Edits to a minibinder against the sugar phosphate isomerase YwlF

The starting design was a helical minibinder of 65 residues, set against the sugar phosphate isomerase YwlF. All structures here were computed, so read every effect on binding as a prediction rather than a measurement.

Target sequence: MKIAIAADHAGLPLKAEVAKVLTNLGHEVLDLGAHEYDAQDDYPDFARYVGNTIQHQQAERGVIVCGSGVGASVAANKMKGVRAAVCHDVYSAHQGVEHDDMNVLCLGARILGVEPAREVVAAFAGASFTGEERHRRRLEKVLAIEAAN

Starting binder: NPYARFRSMNDAELERRIEIESRKSPKVRRHAERYRAMGLNPRLILHIALANAFPENADEIAEAF

A model of the two together, with the target as the first chain:
Amino acid sequence: MKIAIAADHAGLPLKAEVAKVLTNLGHEVLDLGAHEYDAQDDYPDFARYVGNTIQHQQAERGVIVCGSGVGASVAANKMKGVRAAVCHDVYSAHQGVEHDDMNVLCLGARILGVEPAREVVAAFAGASFTGEERHRRRLEKVLAIEAAN
Amino acid sequence: NPYARFRSMNDAELERRIEIESRKSPKVRRHAERYRAMGLNPRLILHIALANAFPENADEIAEAF
Repeated sequence: MKIAIAADHAGLPLKAEVAKVLTNLGHEVLDLGAHEYDAQDDYPDFARYVGNTIQHQQAERGVIVCGSGVGASVAANKMKGVRAAVCHDVYSAHQGVEHDDMNVLCLGARILGVEPAREVVAAFAGASFTGEERHRRRLEKVLAIEAAN
Repeated sequence: NPYARFRSMNDAELERRIEIESRKSPKVRRHAERYRAMGLNPRLILHIALANAFPENADEIAEAF
């Protein structure tokens, strides 16, 4: 699958490991930056890059790595068609896709070590929306909130 | 804002703008080539290429796109 990735300066080293995991699992990685350390860069810009690729159907999912991931998820969720969450455990990473059609994973490089991050990313990338009626119904309500605002 | 005119450009105009900016800056050319190889749309290509080449202008660039 095509997966867009991005990180601010805090997430830059962990983004490299995310790219390796996804490539090793057979995904096509679209690395949208940062490519160099810049202590003055801002996470909302990277969230916007990832969200744009989803809106244009150029990527199916995204991964954003920042200090905590919290701000990136807030910013990404302002974009129509983006369903972002911070997931630092394997269960939320695959369950969010399976039940809520989550399409953007946000990670905190100050929170997760490399090995847990690899497992969380693998769970996110390997999961599929199950399409059960109750999950579709709830998703439709989420989309109605987005459409109204 | 020297980038403000890009907001109203269509894809064909943005493609020509990418070429112009790539000729002015080897950094823009390098990043634009990278994102074109990924199959990204021209608005996103120009946005990210300028942001990477001119981090000092990041706020003006973001506003224009």

The binder's helix 4 laid Leu44, His47 and Ile48 against target Tyr49. From helix 3, Arg34 and Tyr35 hydrogen-bonded to target His35, and Met38 rested on a target strand. The loop between these helices reached target His56 and Gln58, while the backbone near the binder's C-terminus hydrogen-bonded to target Arg48. Each mutant was compared with the best design so far, called the reference, and all edits refer to the binder.

1. The edit p.Met38Gln replaced a helix 3 methionine that packed on target Leu30 and Asp31. The variant was predicted to lose affinity. Glutamine kept the contact with Leu30 but not with Asp31, and its polar amide was probably a poorer cover for this strand than the greasy methionine.

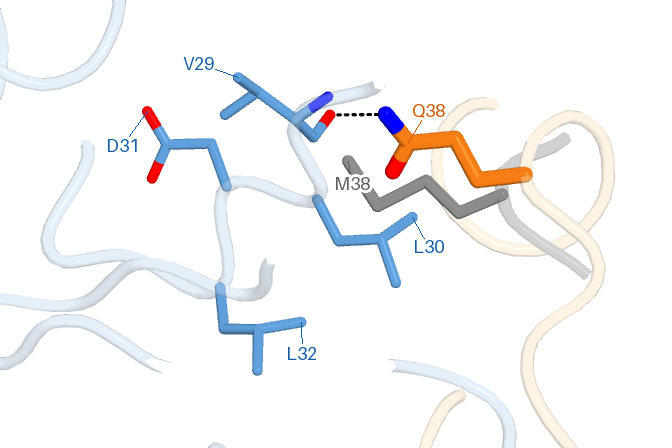
The site of p.Met38Gln beside target Leu30, Asp31 and Leu32, with the old side chain gray, the new one orange and target residues blue. These views use one predicted model apiece and draw its polar contacts as dashes; the text counts only contacts that most of the models share.

2. In helix 4, p.Ala51Val enlarged a residue that only grazed target Tyr49. Carrying it, the binder was greatly impaired in modelled binding. Valine also only grazed Tyr49, and binder Gly39 gained a backbone hydrogen bond to target Gln58, so the contacts did not explain the drop. A branched side chain may have crowded this spot or strained the helix.

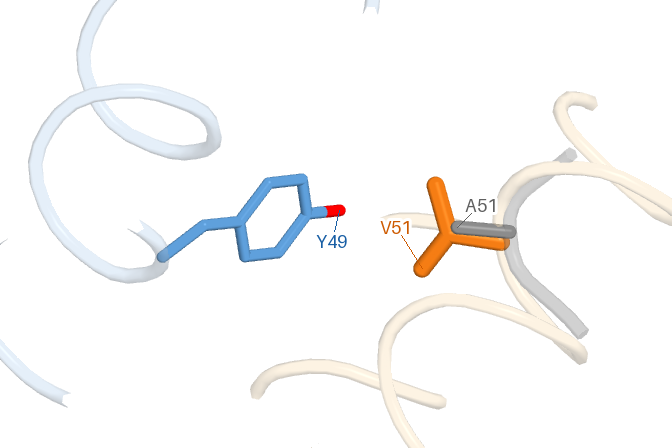
The edit p.Ala51Val next to target Tyr49.

3. Also in helix 4, p.Leu44Glu changed a leucine lying against target Tyr49 and Asn52. The computed binding call was a large loss. The mutant could not be placed on the target with confidence, leaving no reliable contacts to read. A likely cause was the cost of burying a negative charge in the middle of the interface.

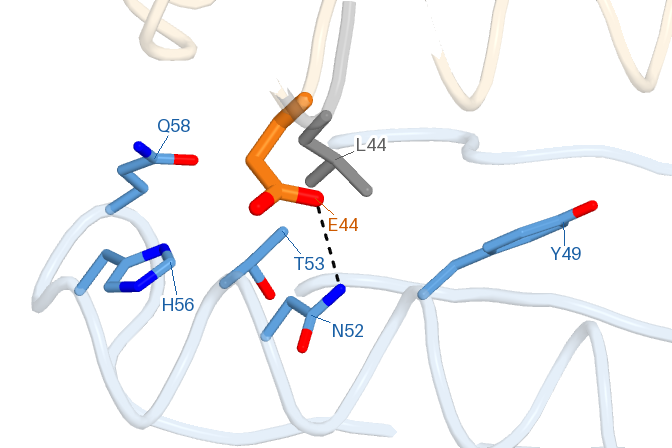
The edit p.Leu44Glu with target Tyr49, Asn52, Thr53, His56 and Gln58.

4. The edit p.Tyr35Phe removed the hydroxyl from a helix 3 tyrosine that hydrogen-bonded to target His35. Relative to the reference, it was expected to bind worse. The ring packed on His35, but the hydrogen bond was gone, which suggested that the hydroxyl was a useful partner for the imidazole.

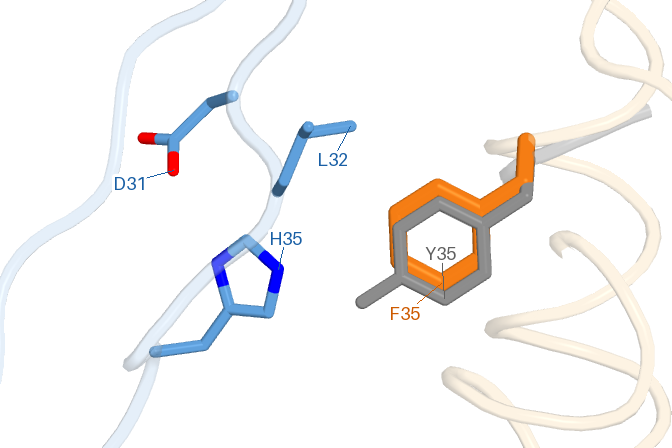
The edit p.Tyr35Phe near target Asp31, Leu32 and His35.

5. In the loop, p.Asn41Ile replaced an asparagine that hydrogen-bonded to target Asn52 and Gln58 and touched His56. This variant was predicted to gain affinity, and it became the reference. Isoleucine packed on His56 and bonded to Gln58 through the backbone. Binder Leu44 also reached target Thr53, and binder Asp59 no longer sat near the like-charged target Asp42. Nonpolar cover for the histidine, along with these small shifts, apparently outweighed the lost bond to Asn52.

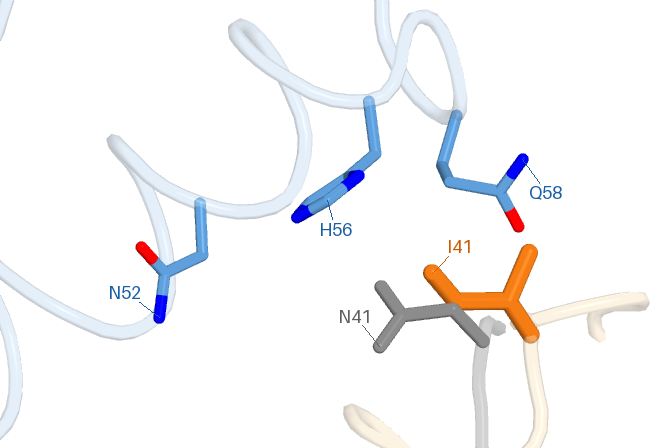
The edit p.Asn41Ile among target Asn52, His56 and Gln58.

6. The pair p.Ala51Gly/p.Asn52Gln changed neighbours in helix 4, the alanine brushing target Tyr49 and the asparagine brushing the target loop from Leu32 to His35. With both edits, the binder was improved in predicted binding and took over as the reference. Gly51 stayed marginal, while the longer Gln52 hydrogen-bonded to the backbone of target Leu32. Binder His47 gained a hydrogen bond to target Asn52, and Tyr35 packed on target His35. In exchange, binder Arg34 and Ala62 lost their hydrogen bonds, and Leu40 eased off target Gln58. Extra reach at 52 and less bulk at 51 were both plausible causes, but neither edit was tested alone.

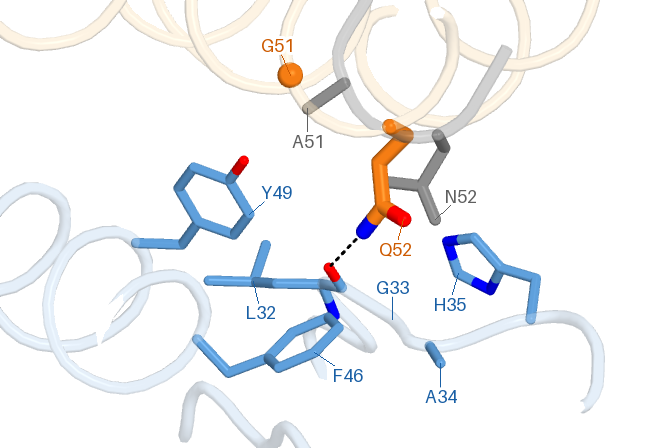
The edits p.Ala51Gly/p.Asn52Gln facing target Leu32 to His35, Phe46 and Tyr49.

7. The edit p.Leu40Ala shortened a loop leucine that now only skimmed target Leu30, Leu32 and Gln58. The modelled binding call was a large loss. Alanine kept just a faint touch on Gln58. Such light contacts hardly accounted for the effect, so the leucine may have been supporting the binder's own loop or filling space between the proteins.

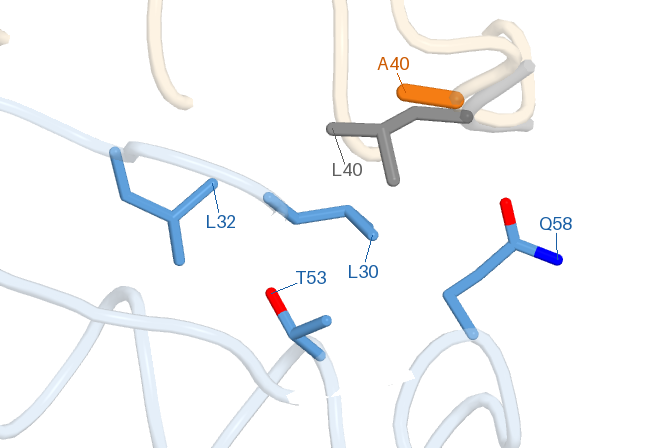
The edit p.Leu40Ala with target Leu30, Leu32, Thr53 and Gln58.

8. The edit p.Leu44His changed the leucine that by now packed on target Asn52, Thr53, His56 and Gln58. It was expected to bind about as well as the reference, and was not kept. Histidine packed on Asn52 and His56 and hydrogen-bonded to Gln58. Elsewhere contacts were traded: binder Arg34 regained its bond to target His35, for example, while His47 lost its bond to target Asn52. Unlike glutamate, a mostly neutral ring seemed able to fit among these polar residues.

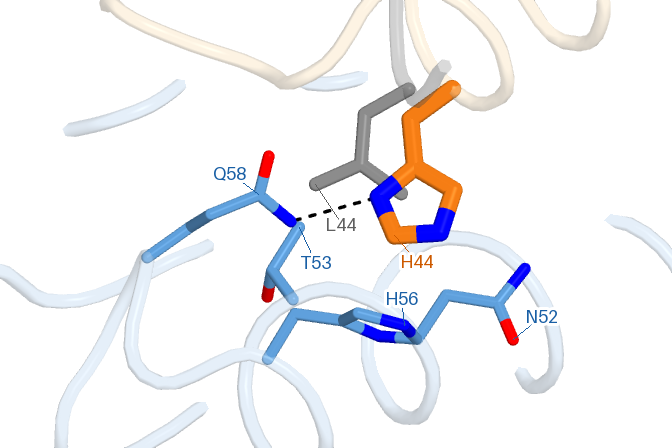
The edit p.Leu44His against target Asn52, Thr53, His56 and Gln58.

9. In helix 4, p.His47Phe replaced a histidine that packed on target Arg48 and Tyr49 and hydrogen-bonded to target Asn52. The variant was predicted to gain affinity and became the new reference. Phenylalanine lay against all three residues, and binder Gln52 now packed on Tyr49 too. A larger, less polar ring probably suited the arginine and tyrosine well enough to repay the lost hydrogen bond.

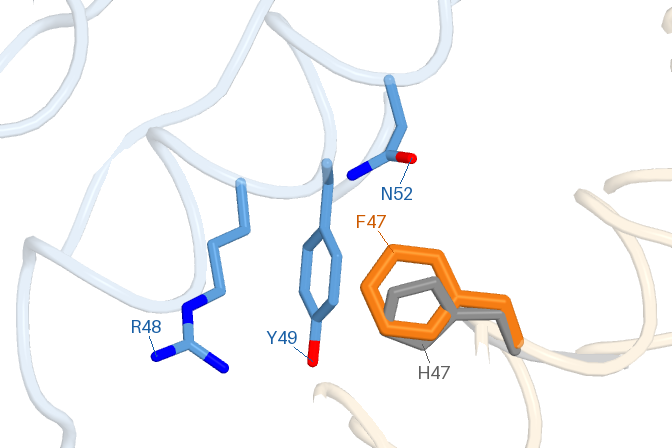
The edit p.His47Phe beside target Arg48, Tyr49 and Asn52.

10. At the C-terminus, p.Phe65Gln changed a residue that had no steady contact with the target in the reference. Carrying it, the binder was essentially unchanged in computed binding, so the reference stood. Glutamine hydrogen-bonded to target Asn52, but binder Phe47 lost its packing on the target. The gain and loss may have cancelled.

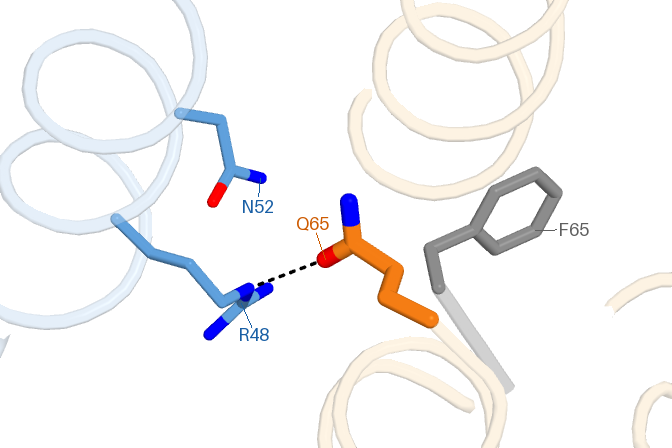
The edit p.Phe65Gln near target Arg48 and Asn52.

11. The pair p.Leu40Phe/p.Phe47Leu changed the loop leucine, which skimmed target Leu30, Leu32, Thr53 and Gln58, and the ring lying on target Arg48, Tyr49 and Asn52. The predicted binding call was a loss. Phe40 packed on all the residues that leucine had skimmed, but Leu47 held only Asn52. Binder Gly51 gained a backbone bond to target Tyr49, while Tyr35, Leu44 and Ile48 each lost some packing. This mutant alone could not show which edit was responsible.

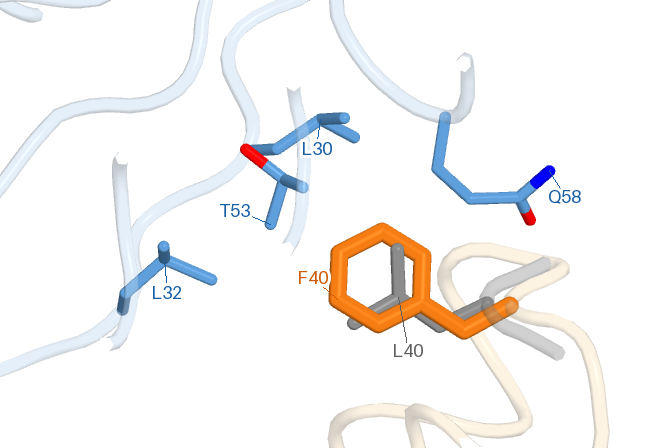
The p.Leu40Phe edit of this pair, with target Leu30, Leu32, Thr53 and Gln58.

12. The pair p.Leu40Gln/p.Ile48Phe altered the same lightly touching leucine and a helix 4 isoleucine packed on target Leu32 and Tyr49. Relative to the reference, it was expected to bind far worse. Gln40 remained peripheral, and Phe48 extended its packing to target Asn52. Binder His31 displaced Tyr35 in packing on target His35, and Leu44 came off target Thr53 and Gln58. The bulkier ring may have pushed its neighbours out of place, although the polar residue at 40 could also have contributed.

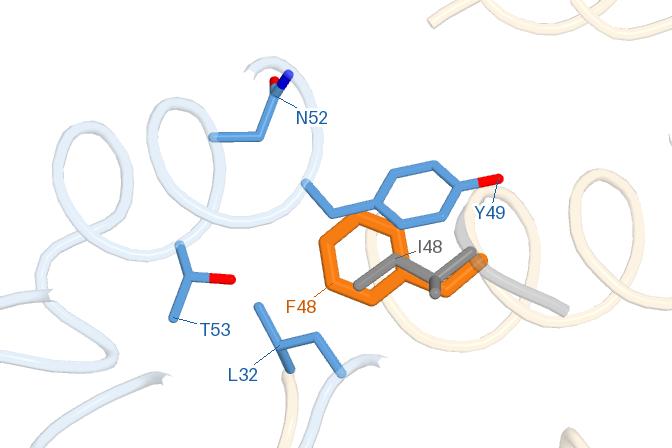
The p.Ile48Phe edit of this pair, with target Leu32, Tyr49, Asn52 and Thr53.

13. The pair p.Met38Phe/p.Gln52Glu replaced the methionine on target Leu30 and Asp31 and the glutamine that bonded to the target Leu32 backbone and packed on Tyr49. The variant was predicted to keep roughly the affinity of the reference, and was not carried forward. Phe38 held the methionine's contacts, while Glu52 stayed on Tyr49 but lost the hydrogen bond. Binder Tyr35 and Phe47 each shed some packing. Either both edits were tolerated or one offset the other.

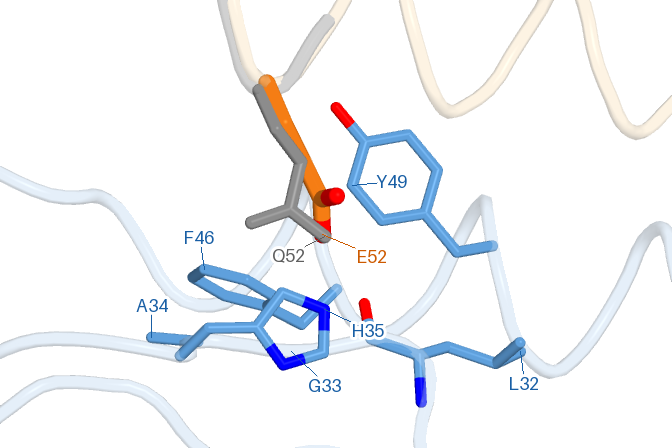
The p.Gln52Glu edit of this pair, facing target Leu32 to His35, Phe46 and Tyr49.

14. The pair p.Leu40Pro/p.Gln52Lys changed the leucine skimming the target strand and the glutamine contacting target Leu32 and Tyr49. With these edits, the binder was severely impaired in modelled binding. No dependable arrangement of the complex emerged. Proline may have distorted the loop, or lysine may have fitted poorly, and the two effects could not be separated.

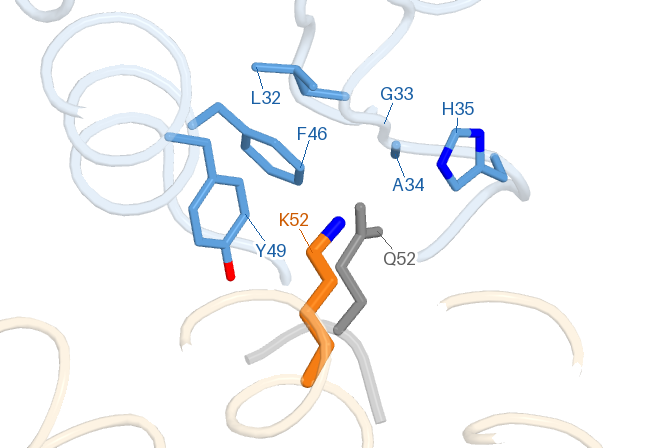
The p.Gln52Lys edit of this pair, laid onto the earlier design's pose, with target Leu32 to His35, Phe46 and Tyr49.

15. On its own, p.Leu40Gln replaced the leucine in light contact with target Leu30, Leu32, Thr53 and Gln58. The computed binding call was a loss. Glutamine brushed the same residues, so contacts offered no explanation, though together with the alanine result it suggested a need for nonpolar bulk. The drop was smaller than in mutant 12, implying that Phe48 had added a cost there.

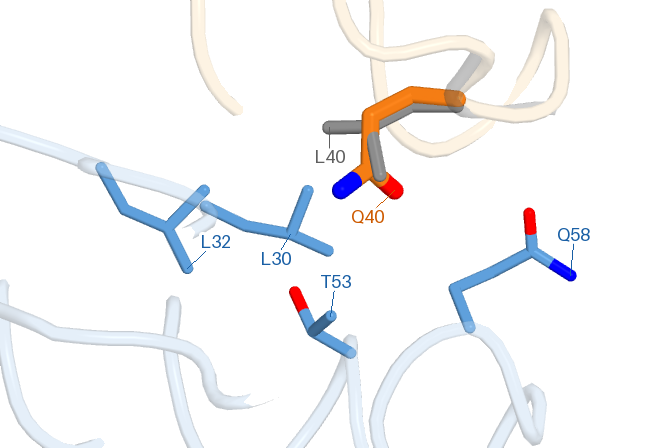
The edit p.Leu40Gln with target Leu30, Leu32, Thr53 and Gln58.

16. Taken singly, p.Phe47Leu removed the ring from target Arg48, Tyr49 and Asn52. Relative to the reference, it was expected to bind worse. Leucine reached only Asn52, and binder Gln52 lost its packing on Tyr49. Greasiness alone seemed insufficient without a broad, flat ring. This edit could also account for the loss in mutant 11, leaving the effect of Phe40 uncertain.

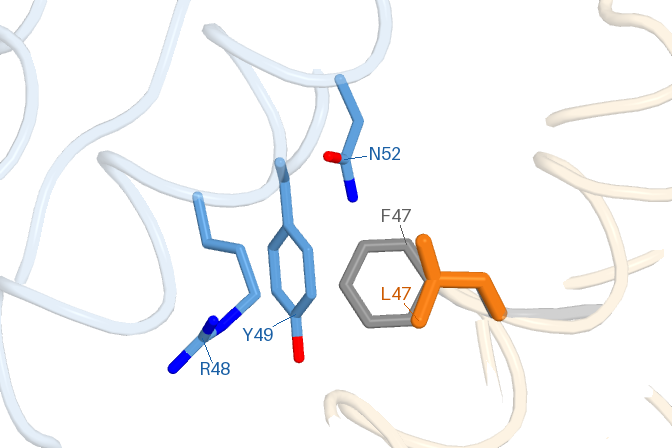
The edit p.Phe47Leu beside target Arg48, Tyr49 and Asn52.

The best design overall was mutant 9, carrying p.Asn41Ile/p.His47Phe/p.Ala51Gly/p.Asn52Gln. It was predicted to bind far better than the start, with a confidently modelled interface, although binder Asp59 sat near the like-charged target Asp45.

Final binder: NPYARFRSMNDAELERRIEIESRKSPKVRRHAERYRAMGLIPRLILFIALGQAFPENADEIAEAF

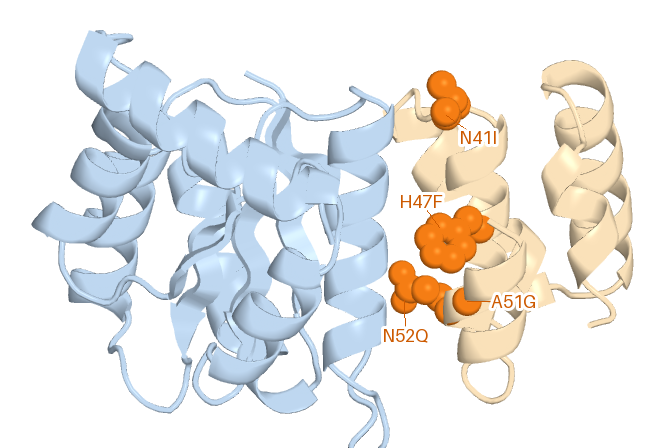
The whole final complex, with the target pale blue, the binder pale orange and the side chains that differ from the start as orange spheres.

For this target, the predictions favored a largely nonpolar core from binder helix 4 and the preceding loop. That meant phenylalanine at 47 over target Arg48 and Tyr49, isoleucine at 48 on target Leu32 and Tyr49, and isoleucine at 41 on target His56. Position 44, against the target helix, did best with leucine or histidine, and position 40 was best left as leucine despite its light contacts. At the edges, the models favored a sizeable nonpolar residue at 38, tyrosine at 35 for its bond to target His35, and glycine at 51 together with glutamine at 52. They argued against a negative charge at 44, valine at 51, a small or polar residue at 40, glutamine at 38, leucine at 47 and probably a bulky ring at 48.